Biochemist: The target is a DUF2188 domain-containing protein from Burkholderia stabilis, possibly just one domain of it.

Target: MTTSSSLLSQAPPALHVFEQDGGWHWGITIPRAIGSGFKLIAYSEHIFSAEDTAQRDGDRALASIVASDGH

Starting antibody Fv: VH: EVQLQQSGTVLARPGTSVKMSCKASGYTFTDHAMHWVKQRPGQGLEWIGSIDLELGIANYKQKFKGKAKLTAVTSASTAYMEVNSLTNEDSAVYYCTRGVYAAYFRYWGQGTLVTVSA VL: DIQMTQTTSSLSASLGDRVTIGCRASQDYGTVVNWYQQKPDGAVRLLIYYDDRLQSGVPSRFSGSGSGTHFSLTISNLEQEDIGTYFCHQAEIFRWTFGSGTKLEIK

Modelled complex:
Amino acid sequence: MTTSSSLLSQAPPALHVFEQDGGWHWGITIPRAIGSGFKLIAYSEHIFSAEDTAQRDGDRALASIVASDGH
Amino acid sequence: EVQLQQSGTVLARPGTSVKMSCKASGYTFTDHAMHWVKQRPGQGLEWIGSIDLELGIANYKQKFKGKAKLTAVTSASTAYMEVNSLTNEDSAVYYCTRGVYAAYFRYWGQGTLVTVSA
Amino acid sequence: DIQMTQTTSSLSASLGDRVTIGCRASQDYGTVVNWYQQKPDGAVRLLIYYDDRLQSGVPSRFSGSGSGTHFSLTISNLEQEDIGTYFCHQAEIFRWTFGSGTKLEIK
């Protein structure tokens, strides 16, 4: 198995938890393979009322993404 | 094995409503959002909206707000979409699909054909 | 909203050919592009996600490439089972946009 062309194999994804318009969200980014900046590879599908629930949901998503790539 | 099983073909008259179902199996139903996609005859795929199955909160593409209603019965692992005030423009195949963190659609139902005719 | 343009609506090719299907995003907000296959009977499956990652169970003759606003799906060594319509897809927060599709037929 090879992951040399995968966006996930180039750099670790980063989880961001943030507040927007009175609700909490998360997004996961990786650095671009070519050029500067980041690509958004996952985003919360729900608006959370509390930061810690967004964080937990994001942590689960990050773990799932890393687990599927690390095999 | 993840499966999304959709309800059968509907023949409907203009001005009525249709409610279609998507029964999920092979995973914990509330762990993932359910998305709905429309395809008119000979046309491409168009996203309608999604529902957070843990909280029951739906999100819609603007043109479908008030036209489509997304609901679910979590005890039956079944999501529903109701399309109201049917016109010929609502004649389409409707798919349910399970999203992966708002990024891509990994699993698809077989589609429900809705035909609206006078 | 992001518009996804597939300017080629249909394409004919021979078995064994290398086929490239293009897709252009109207803007580059740094989101990923995915590719789906719809078989003639209407069944839809994911082929490529995160621009170039091959979905489990999809033959390695399928590959994705591109960056910025220009993306492509390549099928090497075209086979009969590859008949169908191919859609690109890009997610913008709570707005998933599909390309219009490219129908692939075998000569």
């Amino acid at each position: 198995m090879t992951t040399s062309s995968s966006l996930l194999s180039q750099a670790p994804p980063a989880l961001h938890v943030f507040e927007q318009d009175g609700g909490w969200h998360w997004g996961i980014t990786i650095p671009r393979a070519i050029g500067s900046g980041f690509k958004l590879i996952a985003y919360s599908e729900h608006i959370f009322s509390a930061e810690d629930t967004a964080q937990r949901d994001g942590d689960r998503a990050l773990a799932s993404i890393v687990a599927s790539d690390g095999h | 094995e993840v499966q999304l099983q959709q309800s059968g073909t509907v023949l409907a008259r203009p001005g009525t409503s249709v409610k279609m179902s998507c029964k999920a199996s092979g995973y914990t139903f509330t762990d993932h959002a359910m998305h709905w996609v429309k395809q008119r005859p000979g046309q491409g795929l168009e996203w309608i909206g999604s529902i957070d199955l843990e909280l029951g909160i739906a999100n819609y593409k603007q043109k479908f707000k008030g036209k489509a209603k997304l609901t679910a019965v979590t005890s039956a692992s079944t999501a529903y979409m109701e399309v109201n005030s049917l016109t010929n423009e609502d004649s389409a195949v409707y798919y349910c699909t399970r999203g992966v963190y708002a990024a891509y659609f990994r699993y698809w139902g077989q589609g429900t054909l809705v035909t609206v005719s006078a | 909203d992001i518009q996804m343009t597939q300017t080629t609506s249909s394409l004919s090719a021979s078995l064994g050919d290398r086929v490239t299907i293009g897709c252009r995003a109207s803007q580059d907000y740094g989101t990923v592009v995915n590719w789906y296959q719809q078989k003639p009977d209407g069944a839809v499956r994911l082929l490529i996600y995160y621009d170039d990652r091959l979905q489990s169970g999809v033959p390695s003759r399928f590959s994705g490439s591109g960056s910025g606003t220009h993306f492509s799906l390549t099928i090497s060594n075209l086979e009969q089972e590859d008949i169908g319509t191919y859609f690109c897809h890009q997610a913008e927060i709570f707005r998933w946009t599909f390309g219009s599709g490219t129908k692939l037929e075998i000569k």

Where is the site?

Structural biologist: It centers on the strand from F38 to Y43, with neighboring loops and a helix. Binder residues carry HC or LC, for heavy or light chain; the rest are the target's. Numbering runs sequentially along each chain. Every structure and binding change here is a computational prediction, not an observation.

Biochemist: Each round is compared with the reference, the best design so far. What does HC A102I do in CDR-H3?

Structural biologist: It is predicted to be harmful. The alanine rests against Y43 and E45, and the variant has no reliable pose, suggesting little room for branching.

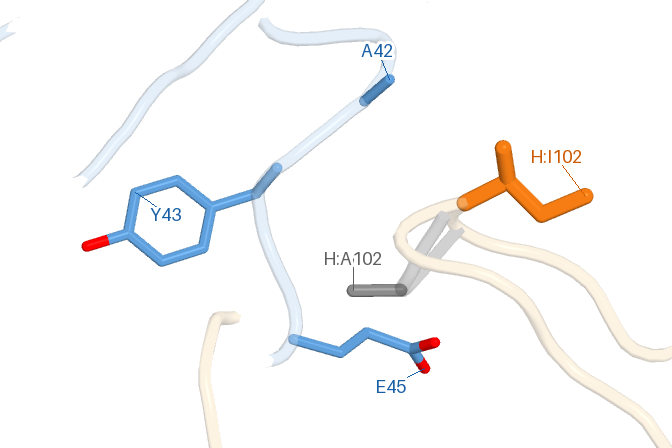
HC A102I overlaid on the earlier pose near Y43 and E45, with the old side chain gray, the new orange and the target blue. Only one of the repeated predictions is pictured each time, with dashes for its possible hydrogen bonds; the text counts only contacts that most of the models share.

Biochemist: And HC V100N with LC E92Y, in the two CDR3 loops?

Structural biologist: The pair is predicted to be harmless, and the reference stays. Neither original residue holds the target. The asparagine only grazes S64, and the tyrosine finds no lasting partner.

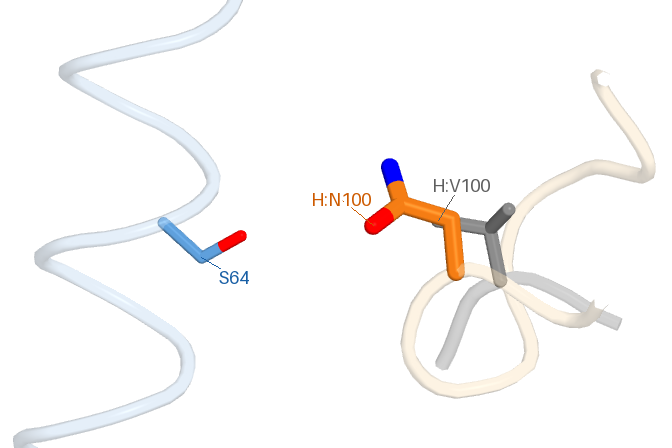
HC V100N beside S64.

Biochemist: What about HC Y101D with LC F94L?

Structural biologist: That is computed to be unfavorable, with no dependable pose. HC Y101 lies against W26, A42 and A61, and LC F94 against Y43 and E45. Losing both rings probably sacrifices nonpolar contact.

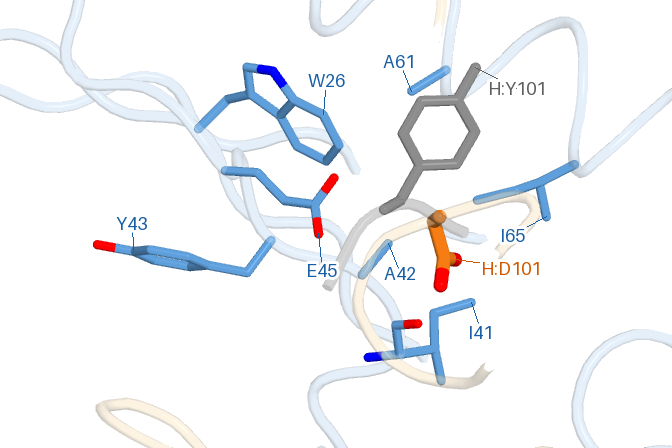
HC Y101D overlaid on the earlier pose near W26, A42 and A61.

Biochemist: Suppose HC V100N comes with HC A103F.

Structural biologist: This is predicted to be helpful and becomes the reference. The pose shifts, and the asparagine hydrogen-bonds to S64 and S68. Where alanine merely brushed I41, phenylalanine covers L40 through Y43 and makes a backbone hydrogen bond with I41. HC Y104 also reaches D69. The two replacements may well cooperate.

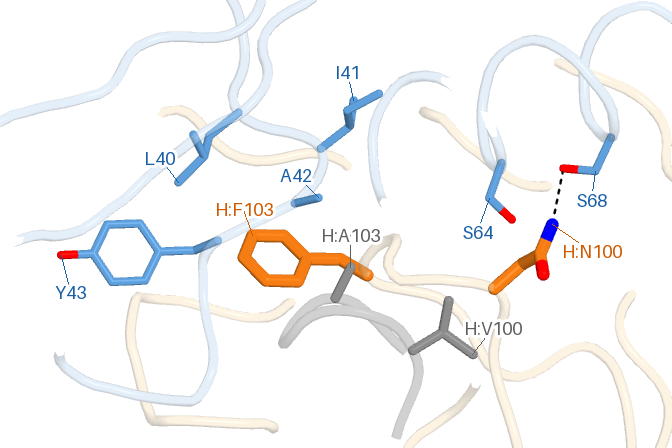
HC A103F and HC V100N with L40 through Y43, S64 and S68.

Biochemist: How about HC D52H in CDR-H2, with framework LC Y49N?

Structural biologist: Together they are predicted to be harmful. Histidine keeps the aspartate's contacts with H46, but asparagine loses the tyrosine's contact with D69. The binder shifts, breaking hydrogen bonds to S68 and I41, which may explain the cost.

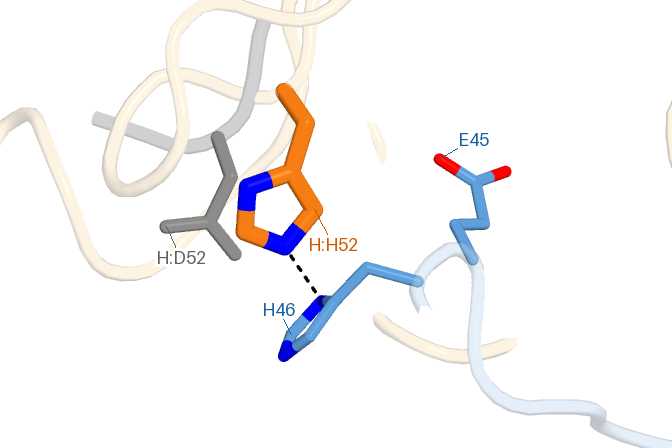
HC D52H near E45 and H46.

Biochemist: And LC D28S with LC V32I, in CDR-L1?

Structural biologist: They are computed to be strongly unfavorable, leaving the pose uncertain. Serine cannot keep the aspartate's salt bridge to R32, and isoleucine may crowd the valine's spot against K39 and I41.

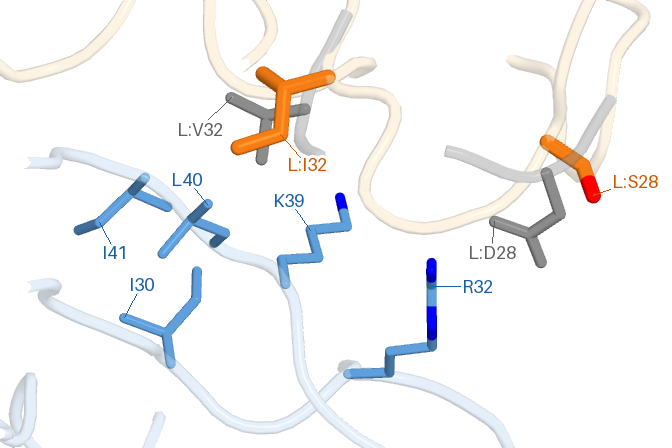
LC V32I and LC D28S near R32, K39 and I41.

Biochemist: What follows from HC Y101N with HC F103T?

Structural biologist: The change is predicted to be very harmful, and no clear pose emerges. The tyrosine contacts the helix at R60, A61, S64 and I65, while the phenylalanine covers the strand. Small polar residues presumably cannot fill those spaces.

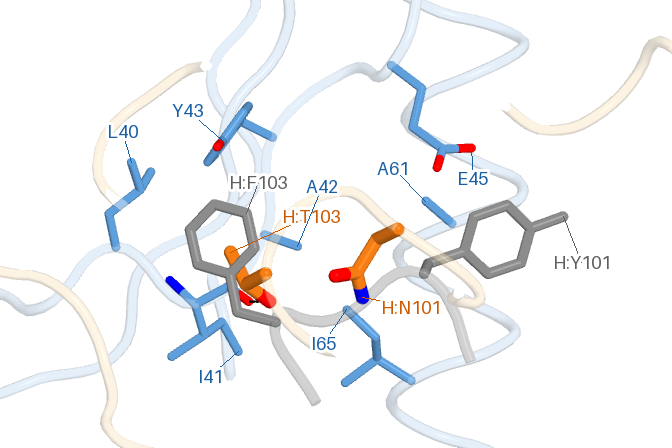
HC Y101N and HC F103T near I41, Y43, A61 and I65.

Biochemist: Take HC N100Y with LC G30R.

Structural biologist: That pairing is computed to be unfavorable. Tyrosine keeps the bond to S64 but loses S68. Arginine retains glycine's backbone bond with L40 and adds one to F38, yet brings positive charge near R32. Either drawback could matter.

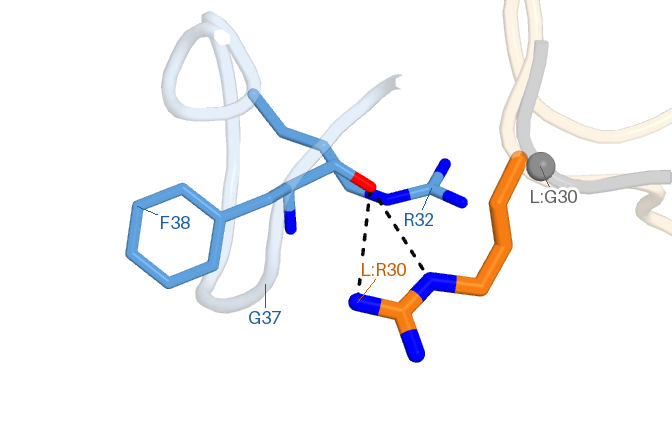
LC G30R near R32 and F38.

Biochemist: And LC T31V with LC Y49E?

Structural biologist: These are predicted to be very harmful, with no trustworthy pose. The threonine touches L40 and the tyrosine D69. Glutamate might repel D69, though the valine's share is unknown.

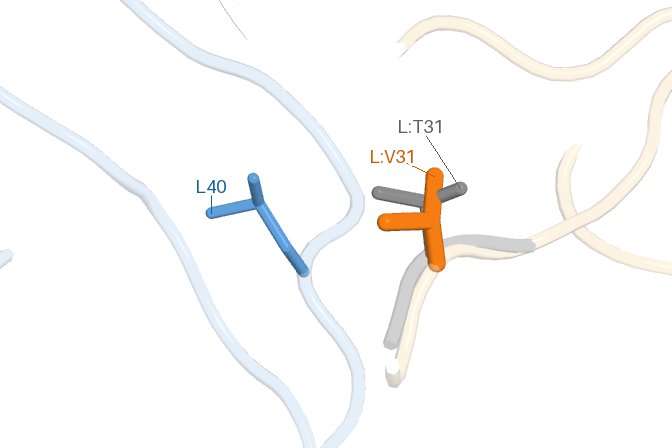
LC T31V beside L40.

Biochemist: What of HC S50T, in CDR-H2, with HC F103Y?

Structural biologist: The combination is computed to be unfavorable. Neither serine nor threonine engages the target. Tyrosine covers the same strand residues as phenylalanine but loses the backbone bond with I41, perhaps to accommodate its hydroxyl.

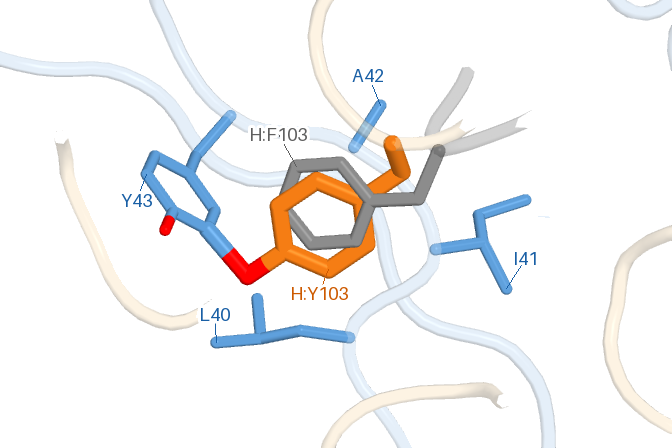
HC F103Y against L40 through Y43.

Biochemist: What does HC L55Y do alone?

Structural biologist: It is predicted to be helpful, giving a new reference. Like leucine, this CDR-H2 tyrosine leans on H46, but it also hydrogen-bonds to D57. That seems to outweigh HC F103 losing touch with Y43.

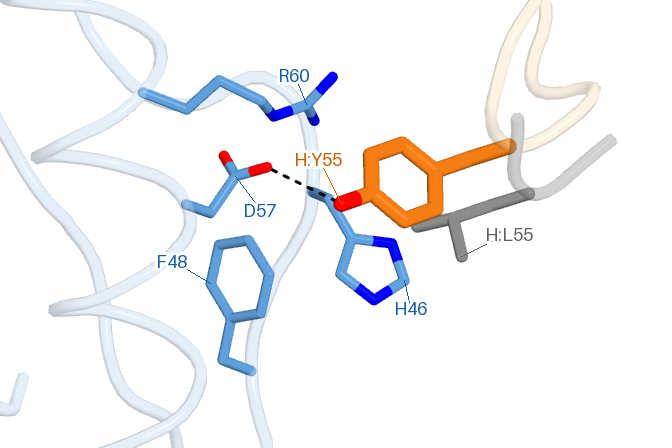
HC L55Y with H46, F48 and D57.

Biochemist: Then HC D52N with HC Y55Q?

Structural biologist: They are predicted to be harmless, leaving the reference unchanged. Asparagine swaps a like-charge encounter with E45 for a hydrogen bond. Glutamine loses D57 but bonds to H46, so gains and losses may cancel.

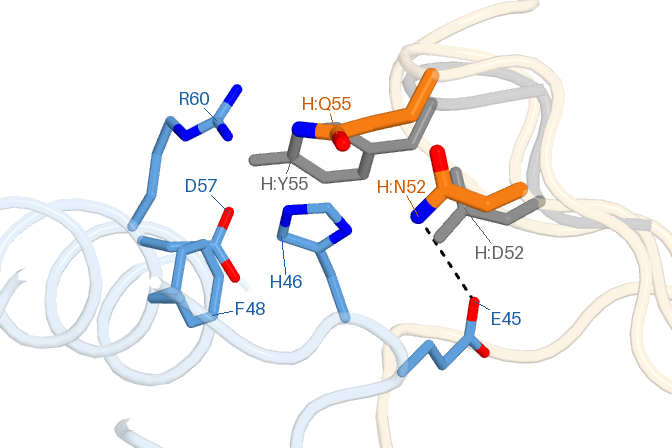
HC Y55Q and HC D52N near E45, H46 and D57.

Biochemist: And HC S50F with LC I93S?

Structural biologist: This round is computed to be neutral and is not kept. Phenylalanine newly reaches E45, while serine gives up isoleucine's contacts with L40 and Y43, possibly an even trade.

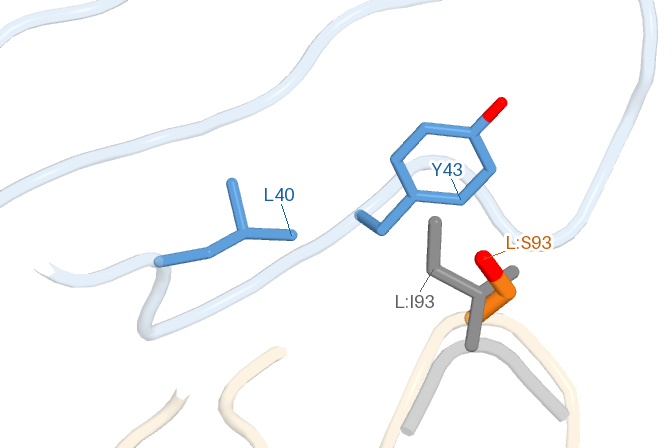
LC I93S near L40 and Y43.

Biochemist: How does LC I93V fare by itself?

Structural biologist: It is predicted to be harmless, without displacing the reference. Valine keeps Y43 and loses L40, so that contact appears dispensable.

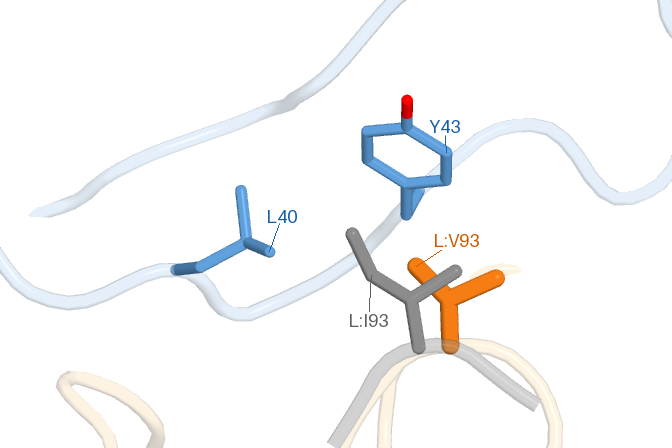
LC I93V near L40 and Y43.

Biochemist: Consider HC A102F with LC D28Q.

Structural biologist: That is computed to be highly unfavorable, with no settled pose. The alanine now sits against I65, where a ring may not fit, and glutamine lacks the charge to pair with R32.

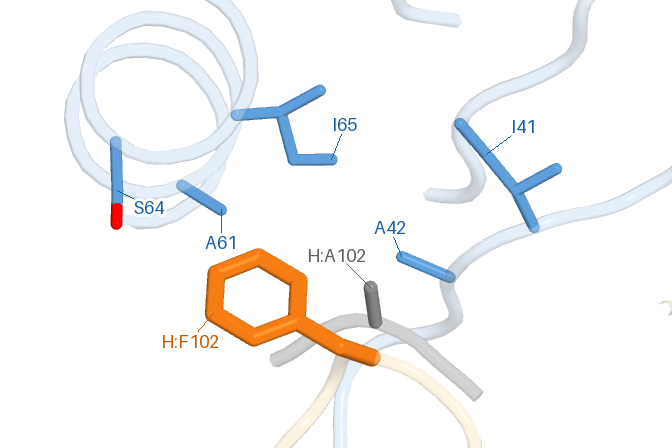
HC A102F near A61, S64 and I65.

Biochemist: And HC F103W with LC D28Y?

Structural biologist: Those replacements are predicted to be very harmful, and the pose is unresolved. Tryptophan may be too bulky for phenylalanine's place on the strand, but the R32 salt bridge goes too, so the causes are entangled.

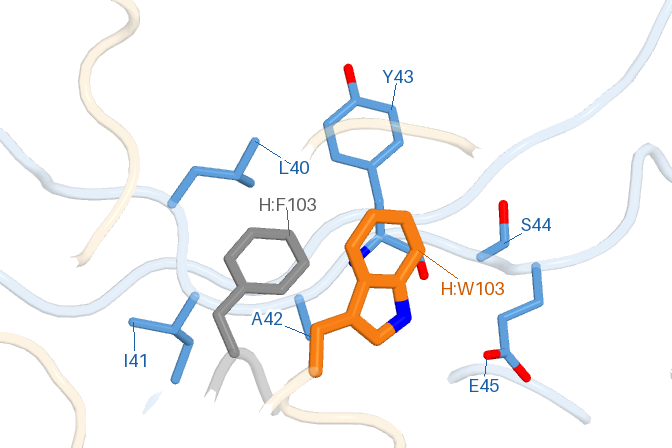
HC F103W near L40 through Y43.

Biochemist: What about HC F29D, in CDR-H1, with LC E92Y?

Structural biologist: The pair is computed to be favorable and joins the reference. Aspartate hydrogen-bonds to S64, where phenylalanine had no steady partner. LC position 92 stays out of contact, but neither replacement appears alone, so credit is uncertain.

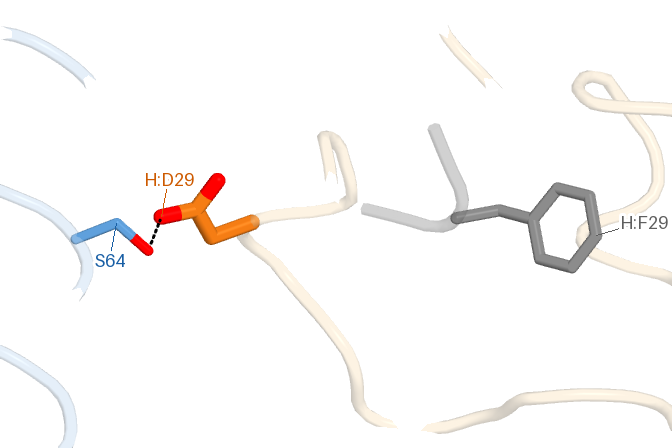
HC F29D near S64, with the old binder overlaid on the new pose.

Biochemist: And HC E54G with LC T31A?

Structural biologist: They are predicted to be helpful and are carried forward. Glycine gives up a salt bridge with R60 but removes an acid near D57. Alanine keeps threonine's backbone bond to K39, while LC R53 gains Q10 and LC Y92 reaches L40. Less repulsion and easier settling could both contribute.

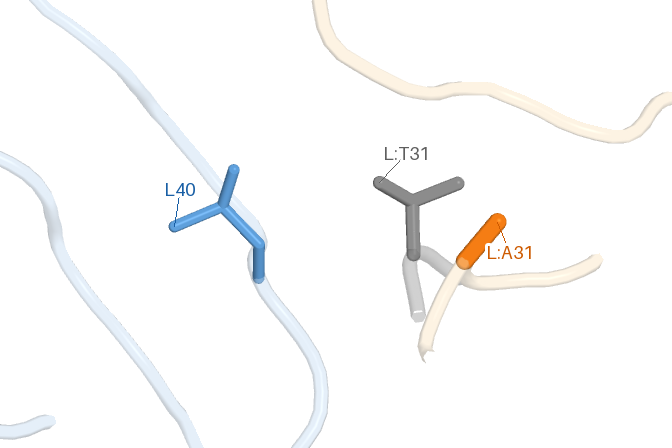
LC T31A near L40.

Biochemist: Which design comes out best overall?

Structural biologist: That one, predicted to be far better than the start, with a confidently modelled interface. It carries HC F29D, E54G, L55Y, V100N and A103F, plus LC T31A and E92Y, although the HC D29 bond to S64 does not persist.

Final design: VH: EVQLQQSGTVLARPGTSVKMSCKASGYTDTDHAMHWVKQRPGQGLEWIGSIDLGYGIANYKQKFKGKAKLTAVTSASTAYMEVNSLTNEDSAVYYCTRGNYAFYFRYWGQGTLVTVSA VL: DIQMTQTTSSLSASLGDRVTIGCRASQDYGAVVNWYQQKPDGAVRLLIYYDDRLQSGVPSRFSGSGSGTHFSLTISNLEQEDIGTYFCHQAYIFRWTFGSGTKLEIK

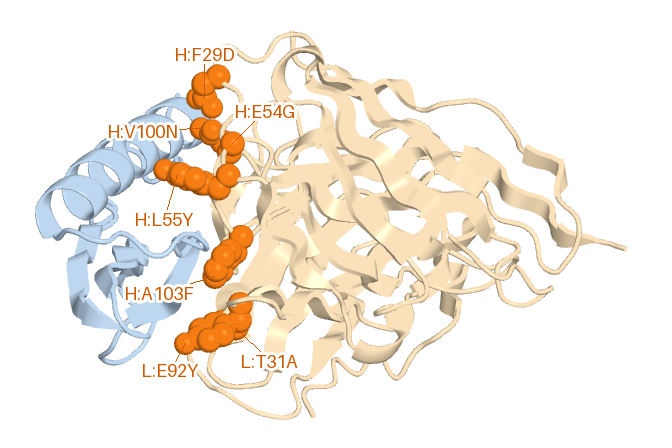
The final complex, target pale blue and binder pale orange, with changed side chains as orange spheres.

Biochemist: So what does this target want?

Structural biologist: The predictions favor phenylalanine at HC 103 along L40 to A42, tyrosine at HC 101 against W26 and the helix, and little alanine between them. Asparagine suits HC 100, bonding to S64 and S68, and tyrosine at HC 55 bridges H46 and D57. They also favor acids at LC 28 and LC 51 facing R32 and K39, and tyrosine at LC 49 beside D69. LC 93 tolerates a smaller side chain.

Avoid bulk at HC 102 and, more tentatively because the evidence comes from paired replacements, shrinking the CDR-H3 aromatics, enlarging HC F103, removing LC D28, or placing like charges beside R32, D57 or D69.